# Side-chain swaps in a minibinder against a Phaeobacter response regulator

The target is a response regulator from Phaeobacter.

Target sequence: MQDNPPVTSTTAKDAVYIVASKDYLTTCDISDTIFELHTDAKVICHLSIEAAMADLCRHSTLAVVFAEAGVALVDQLQLDQTVPARGGKLVLMGTAAEAEMEAAEIGSYPWPVLCRPFSTAVIKSWLPPRHTAPKATAGNNSGPDALPLHLRIVD

Starting binder sequence: GGGSFPIKDPELARQLEEVYDEIMAVEDEFKEMGLSEEQIQEALVRFLLIFNKYLLKLRAAESAGKEEEFSDLIEEAKEEIEEEYEKFLKEVLQ

All structures and binding outcomes here are computed predictions, and none has been measured in a laboratory.

## Tyr20 to Arg and Leu56 to Met

Does swapping the binder's Tyr20 to Arg and Leu56 to Met undermine what the starting design does well? Yes, predicted binding suffers.

In the starting design, Tyr20 in helix 1 hydrogen-bonds to the backbone of target Ala54 and rests against target Arg58, while Leu56 in helix 2 meets target Gln81. The variant cannot be placed reliably, so its contacts are unknown and neither swap can be singled out. The starting design remains the incumbent, the best so far.

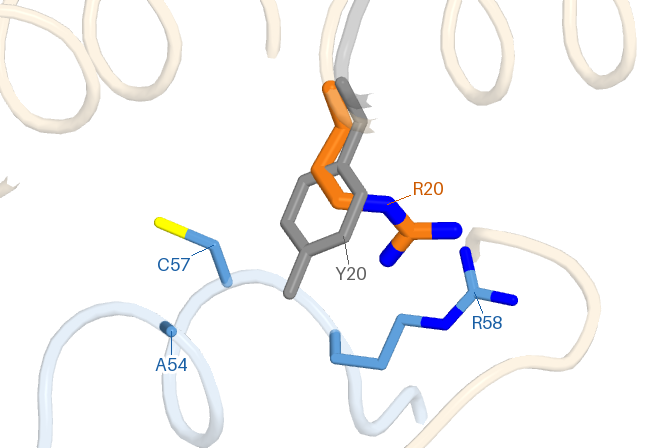
Tyr20 to Arg, overlaid on the earlier pose near target Ala54, Cys57 and Arg58, with the old side chain gray, the new one orange and target residues blue. Each close-up shows one of several predicted models, with close polar atoms joined by dashes; some don't hold up in repeat predictions, and the text doesn't count them.

## Ser4 to Asp and Ile7 to Val

Does changing Ser4 to Asp and Ile7 to Val strengthen the binder's hold? Yes, modelled binding is stronger.

Both sit in the binder's opening loop. The backbone hydrogen bond at position 4 moves from target Ser60 to target Arg58, while position 7 has no lasting contact before or after. Binder Arg59 also comes near the similarly charged target Arg86. An acidic side chain may suit this arginine-bearing surface, though this variant cannot separate the swaps. Both carry forward.

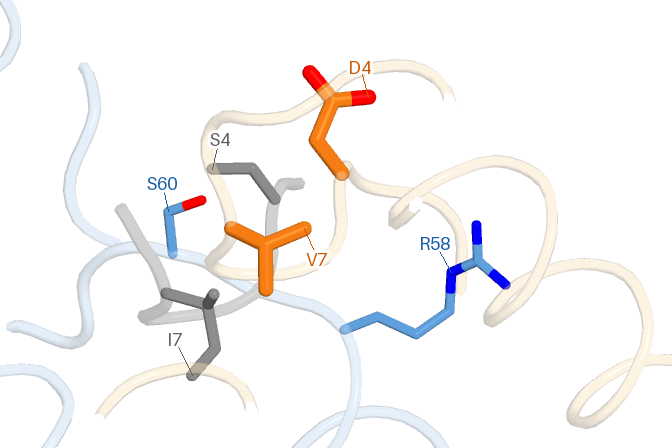
Ser4 to Asp and Ile7 to Val, with target Arg58 and Ser60.

## Leu56 to Phe

Does Leu56 to Phe give better affinity than the incumbent has? Yes, predicted affinity improves.

In the incumbent, this helix 2 leucine only grazes target Gln81. Phenylalanine settles against target Gln81, Thr82 and Ala85, probably because its broad ring covers more of that helix than leucine can reach. Phe56 is kept.

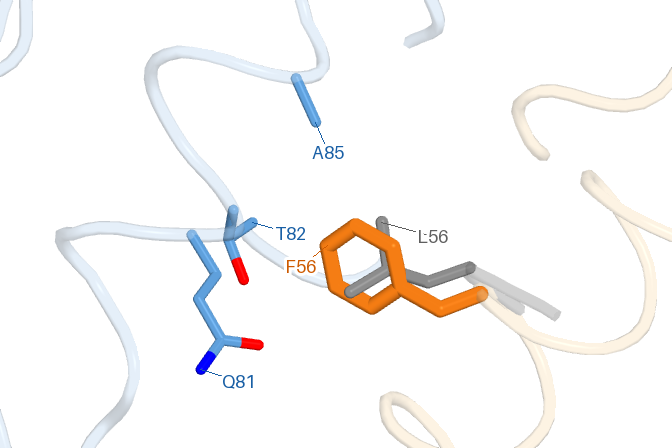
Leu56 to Phe, with target Gln81, Thr82 and Ala85.

## Met24 to Val

Would Met24 to Val be a gain or a loss for binding? A large loss is predicted.

Methionine reaches from helix 1 to target Ala54, whereas valine makes no persistent contact. The short, branched side chain seems unable to span the gap, and it is also less suited to a helix. Binder Arg59 is no longer close to target Arg86, but any relief from repulsion fails to compensate. Met24 stays.

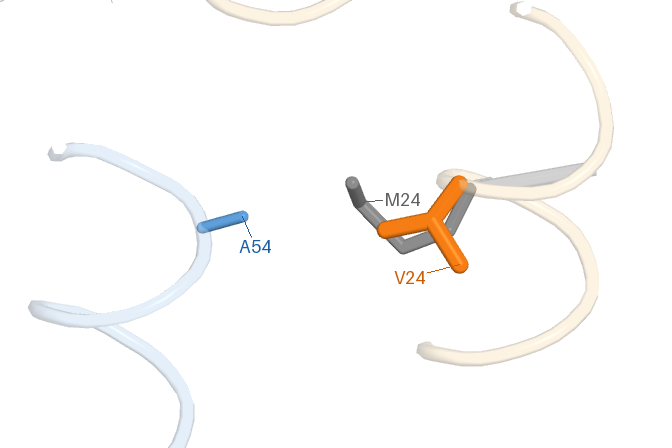
Met24 to Val near target Ala54, with the old binder overlaid on the new pose.

## Arg59 to Met

Does Arg59 to Met undermine what the incumbent does well? No, computed binding keeps pace.

This helix 2 arginine hydrogen-bonds to the backbone of target Ala85 but lies near the positive target Arg86. Methionine merely brushes Ala85, so shedding the repulsion may offset losing the bond. Elsewhere, contacts form with target Ala51, Met53 and Ser60, while binder Glu17 loses its salt bridge to target Arg58 and binder Phe51 leaves target Cys57. The incumbent keeps Arg59.

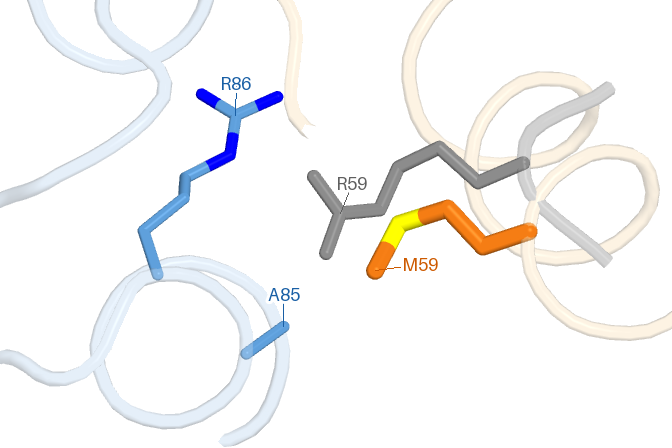
Arg59 to Met, with target Ala85 and Arg86.

## Tyr20 to Phe

Does Tyr20 to Phe strengthen the binder's hold? Yes, tighter binding is predicted.

Removing the hydroxyl gives up the hydrogen bond to the backbone of target Ala54. The ring now lies against both Ala54 and Arg58 of the target, and binder Phe5 gains contact with target Cys57. Close nonpolar contact appears to be worth more here than that bond. Phe20 joins the incumbent.

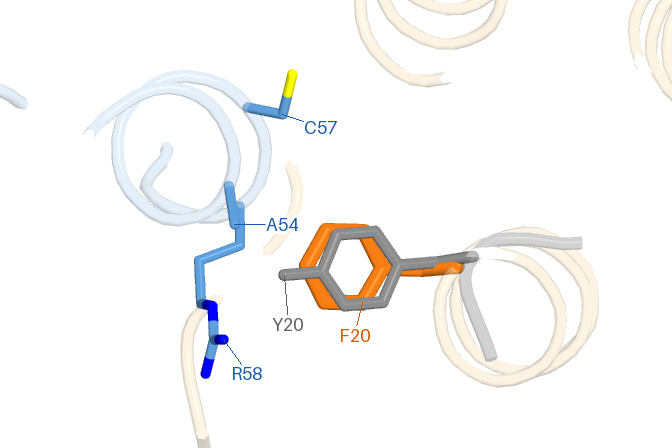
Tyr20 to Phe, with target Ala54, Cys57 and Arg58.

## Phe5 to Tyr and Phe20 to His

Do Phe5 to Tyr and Phe20 to His give better affinity than the incumbent has? No, expected affinity is far poorer.

The incumbent's Phe5 touches target Cys57 and Arg58, and its Phe20 touches target Ala54 and Arg58. Both swaps add polarity to these rings, which may spoil their fit. The variant has no dependable bound structure in which to check this, and neither swap is kept.

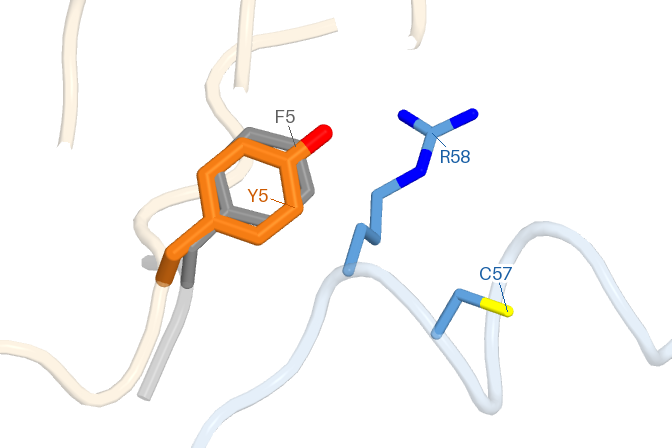
Phe5 to Tyr, overlaid on the earlier pose near target Cys57 and Arg58.

## Leu49 to Ser

Would Leu49 to Ser be a gain or a loss for binding? The prediction is a heavy loss.

From helix 2, leucine nestles against target Met53, Leu77 and Gln78. With serine, no trustworthy binding arrangement emerges. A small polar side chain presumably leaves this largely hydrophobic patch uncovered. Leu49 stays.

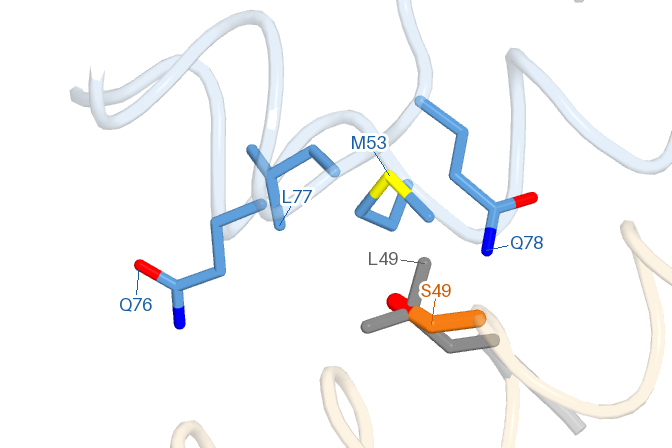
Leu49 to Ser, with target Met53, Gln76, Leu77 and Gln78.

## Gly3 to Ala

Does Gly3 to Ala undermine the incumbent's strengths? No, the variant keeps pace in predicted binding.

Either residue at this loop position only skims target Arg58, so the added methyl group seems to find little to do. The incumbent is unchanged.

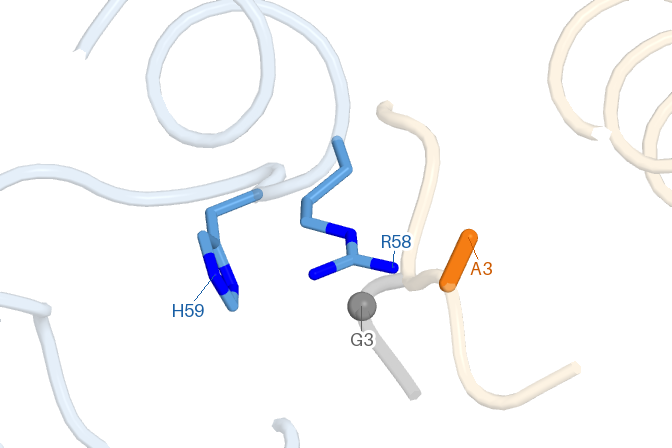
Gly3 to Ala, with target Arg58 and His59.

## Asp4 to Ser

Does Asp4 to Ser strengthen the binder's hold? No, modelled binding weakens.

The backbone of Asp4 hydrogen-bonds to the backbones of target Arg58 and Ser60, while serine retains a bond only to Ser60. Because Val7 is still present, this reversal shows that aspartate contributes in its own right, perhaps by helping to position the loop. Asp4 stays.

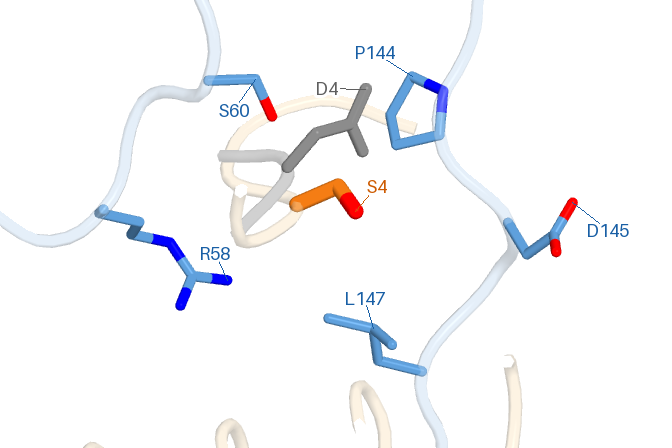
Asp4 to Ser near target Arg58, Ser60, Pro144, Asp145 and Leu147, with the old binder overlaid on the new pose.

## Phe20 to Tyr and Leu55 to Met

Do Phe20 to Tyr and Leu55 to Met improve on the incumbent's affinity? No, computed affinity is much poorer.

Tyrosine keeps the ring contacts and regains the hydrogen bond to target Ala54, but binder Phe5 loses target Cys57, among other shifts. Position 55 in helix 2 makes only glancing contact with target Cys57 and Arg86 either way. The earlier comparison at position 20 suggests that the hydroxyl explains part of the drop, though Met55 may add to it. Both swaps are discarded.

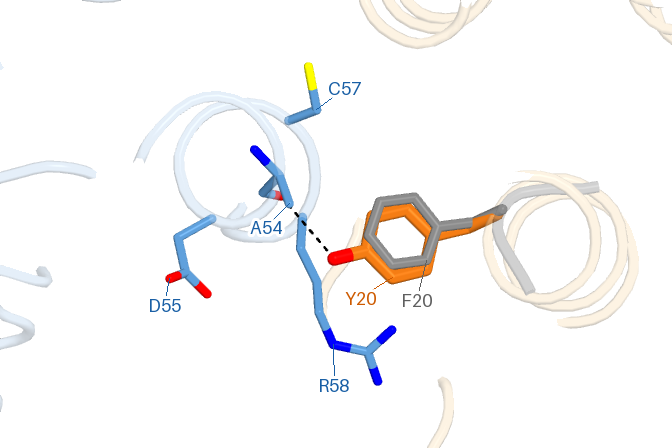
Phe20 to Tyr, with target Ala54, Asp55, Cys57 and Arg58.

## Gly1 to Ser

Would Gly1 to Ser be a gain or a loss? Neither, as predicted binding is about the same.

Glycine's backbone hydrogen-bonds to target Arg58, while serine has no stable partner. A bond at the tip of the chain, where motion is usually high, may be worth little. Gly1 remains.

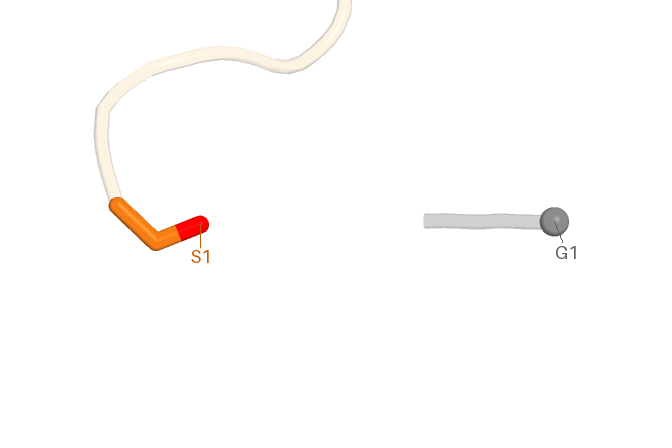
Gly1 to Ser, with the old binder overlaid on the new pose and no target residue near enough to draw.

## Gly3 to Ala and Ala13 to Asn

Do Gly3 to Ala and Ala13 to Asn undermine what the incumbent does well? No, they build on it, improving predicted binding.

Position 3 still only grazes target Arg58, and position 13 in helix 1 has no sustained target contact with either residue. Ala3 alone makes little difference, which points to Asn13 or the combination, but the contacts do not explain the gain. Both carry forward.

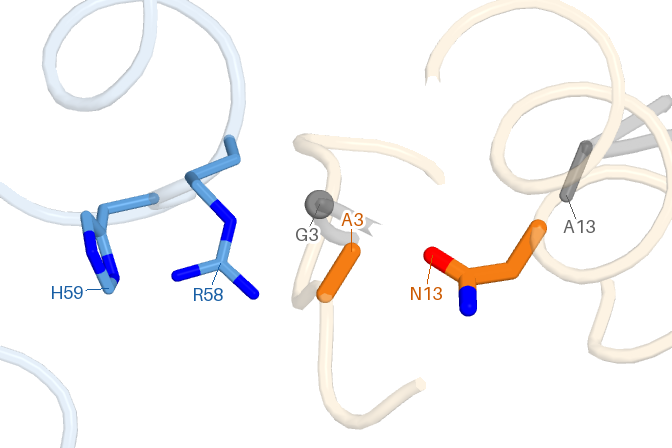
Gly3 to Ala and Ala13 to Asn, with target Arg58 and His59.

## Gly1 to Trp and Phe5 to Trp

Do Gly1 to Trp and Phe5 to Trp strengthen the binder's hold? No, binding is expected to weaken.

Position 1 trades a faint touch on target Arg58 for contact with target Lys42. Trp5 meets target Cys57 and Arg58, as phenylalanine does. The contacts show no clear cause, though the bulky rings may strain the loop. Neither swap is adopted.

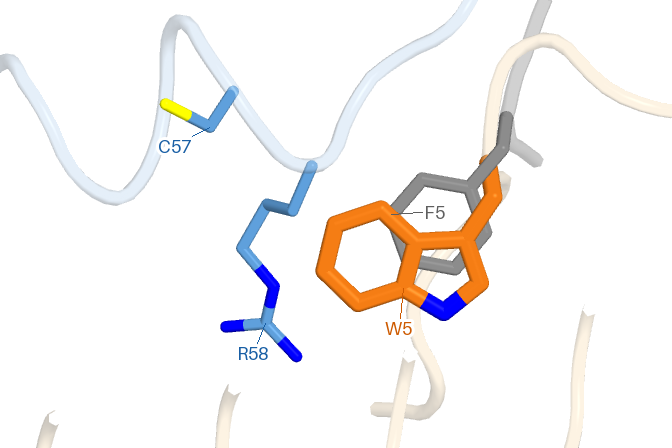
Phe5 to Trp, with target Cys57 and Arg58.

## Phe20 to Gln and Gln41 to Glu

Do Phe20 to Gln and Gln41 to Glu give better affinity than the incumbent has? No, predicted affinity falls sharply.

The binder sits differently on the target. Position 20 exchanges ring contacts with target Ala54 and Arg58 for hydrogen bonds to the target's Arg58 backbone and Arg86. Position 41 in helix 2 moves from target Glu50 to target Ala54. Losing the ring or bringing a negative charge toward Glu50 could each drive the shift. The incumbent stands.

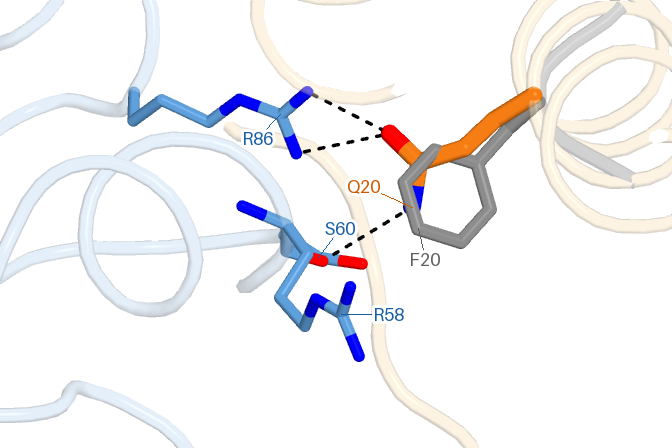
Phe20 to Gln near target Arg58, Ser60 and Arg86, with the old binder overlaid on the new pose.

## Phe20 to Trp

Would Phe20 to Trp be a gain or a loss for binding? A large loss is computed.

Tryptophan keeps target Ala54 and Arg58 and also reaches target Cys57, which binder Phe5 loses. Binder Asp4 gives up hydrogen bonds to target Arg58 and Ser60. The larger ring apparently crowds the loop, and new contacts, including a salt bridge from binder Glu17 to target Arg58, do not repay the cost. Phe20 stays.

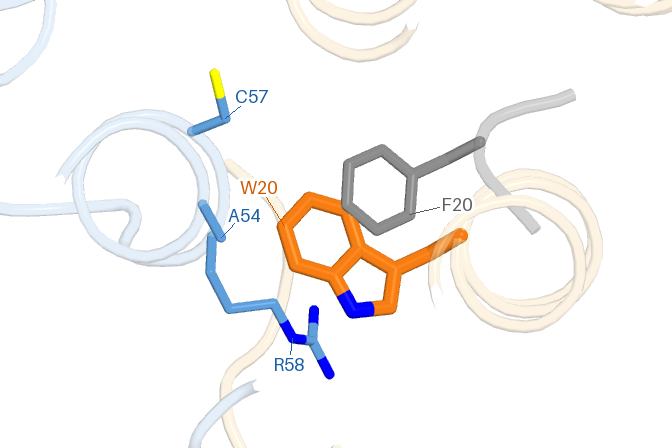
Phe20 to Trp, with target Ala54, Cys57 and Arg58.

## Phe56 to Leu and Glu68 to Asp

Do Phe56 to Leu and Glu68 to Asp undermine the incumbent's strengths? Yes, modelled binding declines.

Leucine retains target Gln81 but misses target Thr82 and Ala85, and binder Phe5 and Phe51 lose their contacts around target Cys57. Position 68 in helix 3 has no regular target contact in either form. Given the earlier single swap at position 56, the missing ring is the likelier cause. Neither swap is kept.

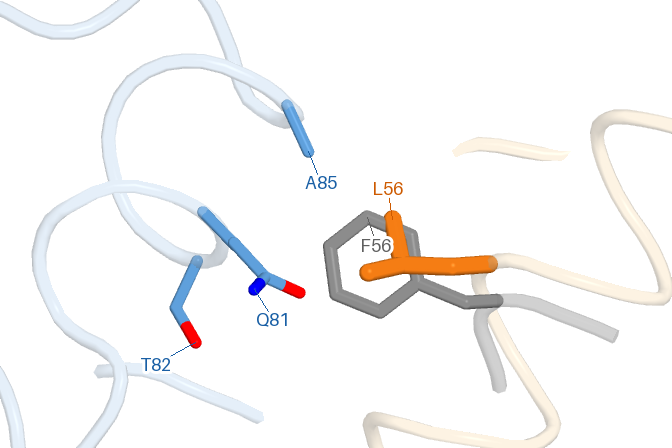
Phe56 to Leu, with target Gln81, Thr82 and Ala85.

## Asp4 to His

Does Asp4 to His strengthen the binder's hold? No, predicted binding is far weaker.

Histidine preserves the backbone pairing with target Arg58 and Ser60 but lacks aspartate's additional hydrogen bond to Ser60. Binder Phe5 comes away from target Cys57 and Arg58, and binder Pro6 from target Ser60. Together with the serine result, this suggests that a compact acidic side chain helps seat the loop. Asp4 stays.

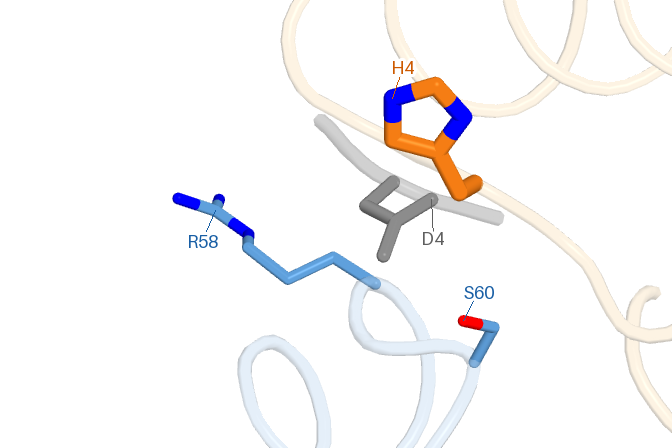
Asp4 to His, with target Arg58 and Ser60.

## What this target wants from a binder

The best design overall is the variant that adds Gly3 to Ala and Ala13 to Asn on top of Ser4 to Asp, Ile7 to Val, Leu56 to Phe and Tyr20 to Phe. It is predicted to bind far better than the start, with a confidently modelled interface.

Final binder sequence: GGADFPVKDPELNRQLEEVFDEIMAVEDEFKEMGLSEEQIQEALVRFLLIFNKYLFKLRAAESAGKEEEFSDLIEEAKEEIEEEYEKFLKEVLQ

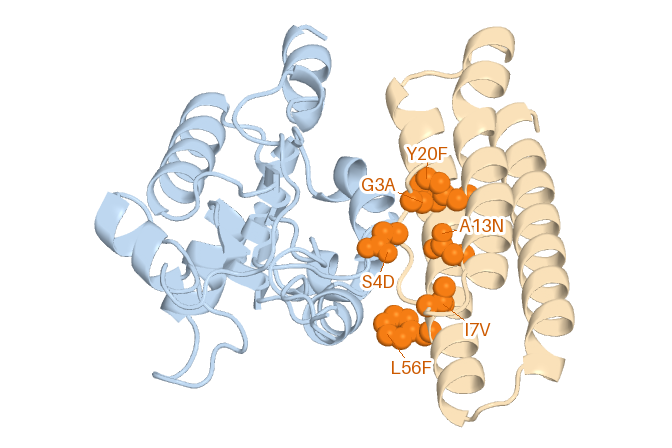
The final complex, with the target pale blue, the binder pale orange and side chains that differ from the start as orange spheres.

The predictions favor nonpolar side chains of the proper reach against the target's helices. Binder position 20 does best with phenylalanine against target Ala54 and Arg58, and position 24 with methionine's length to reach Ala54. Position 49 favors hydrophobic leucine over target Met53 and Leu77, and position 56 an aromatic ring across target Gln81, Thr82 and Ala85.

In the binder's loop, they favor aspartate at position 4 beside target Arg58 and Ser60, with Phe5 covering target Cys57. Binder Pro6, Gln41, Val45, Leu48, Phe51 and Asn52 also line the interface, but no variant isolates their preferences. Binder Arg59 bonds to target Ala85, although methionine there does about as well.

The predictions argue against shortening binder positions 24, 49 or 56, replacing Asp4 with serine or histidine, and making position 20 more polar or bulkier. At that position, an extra hydrogen bond or contact appears to be a poor trade when it disturbs the neighboring loop.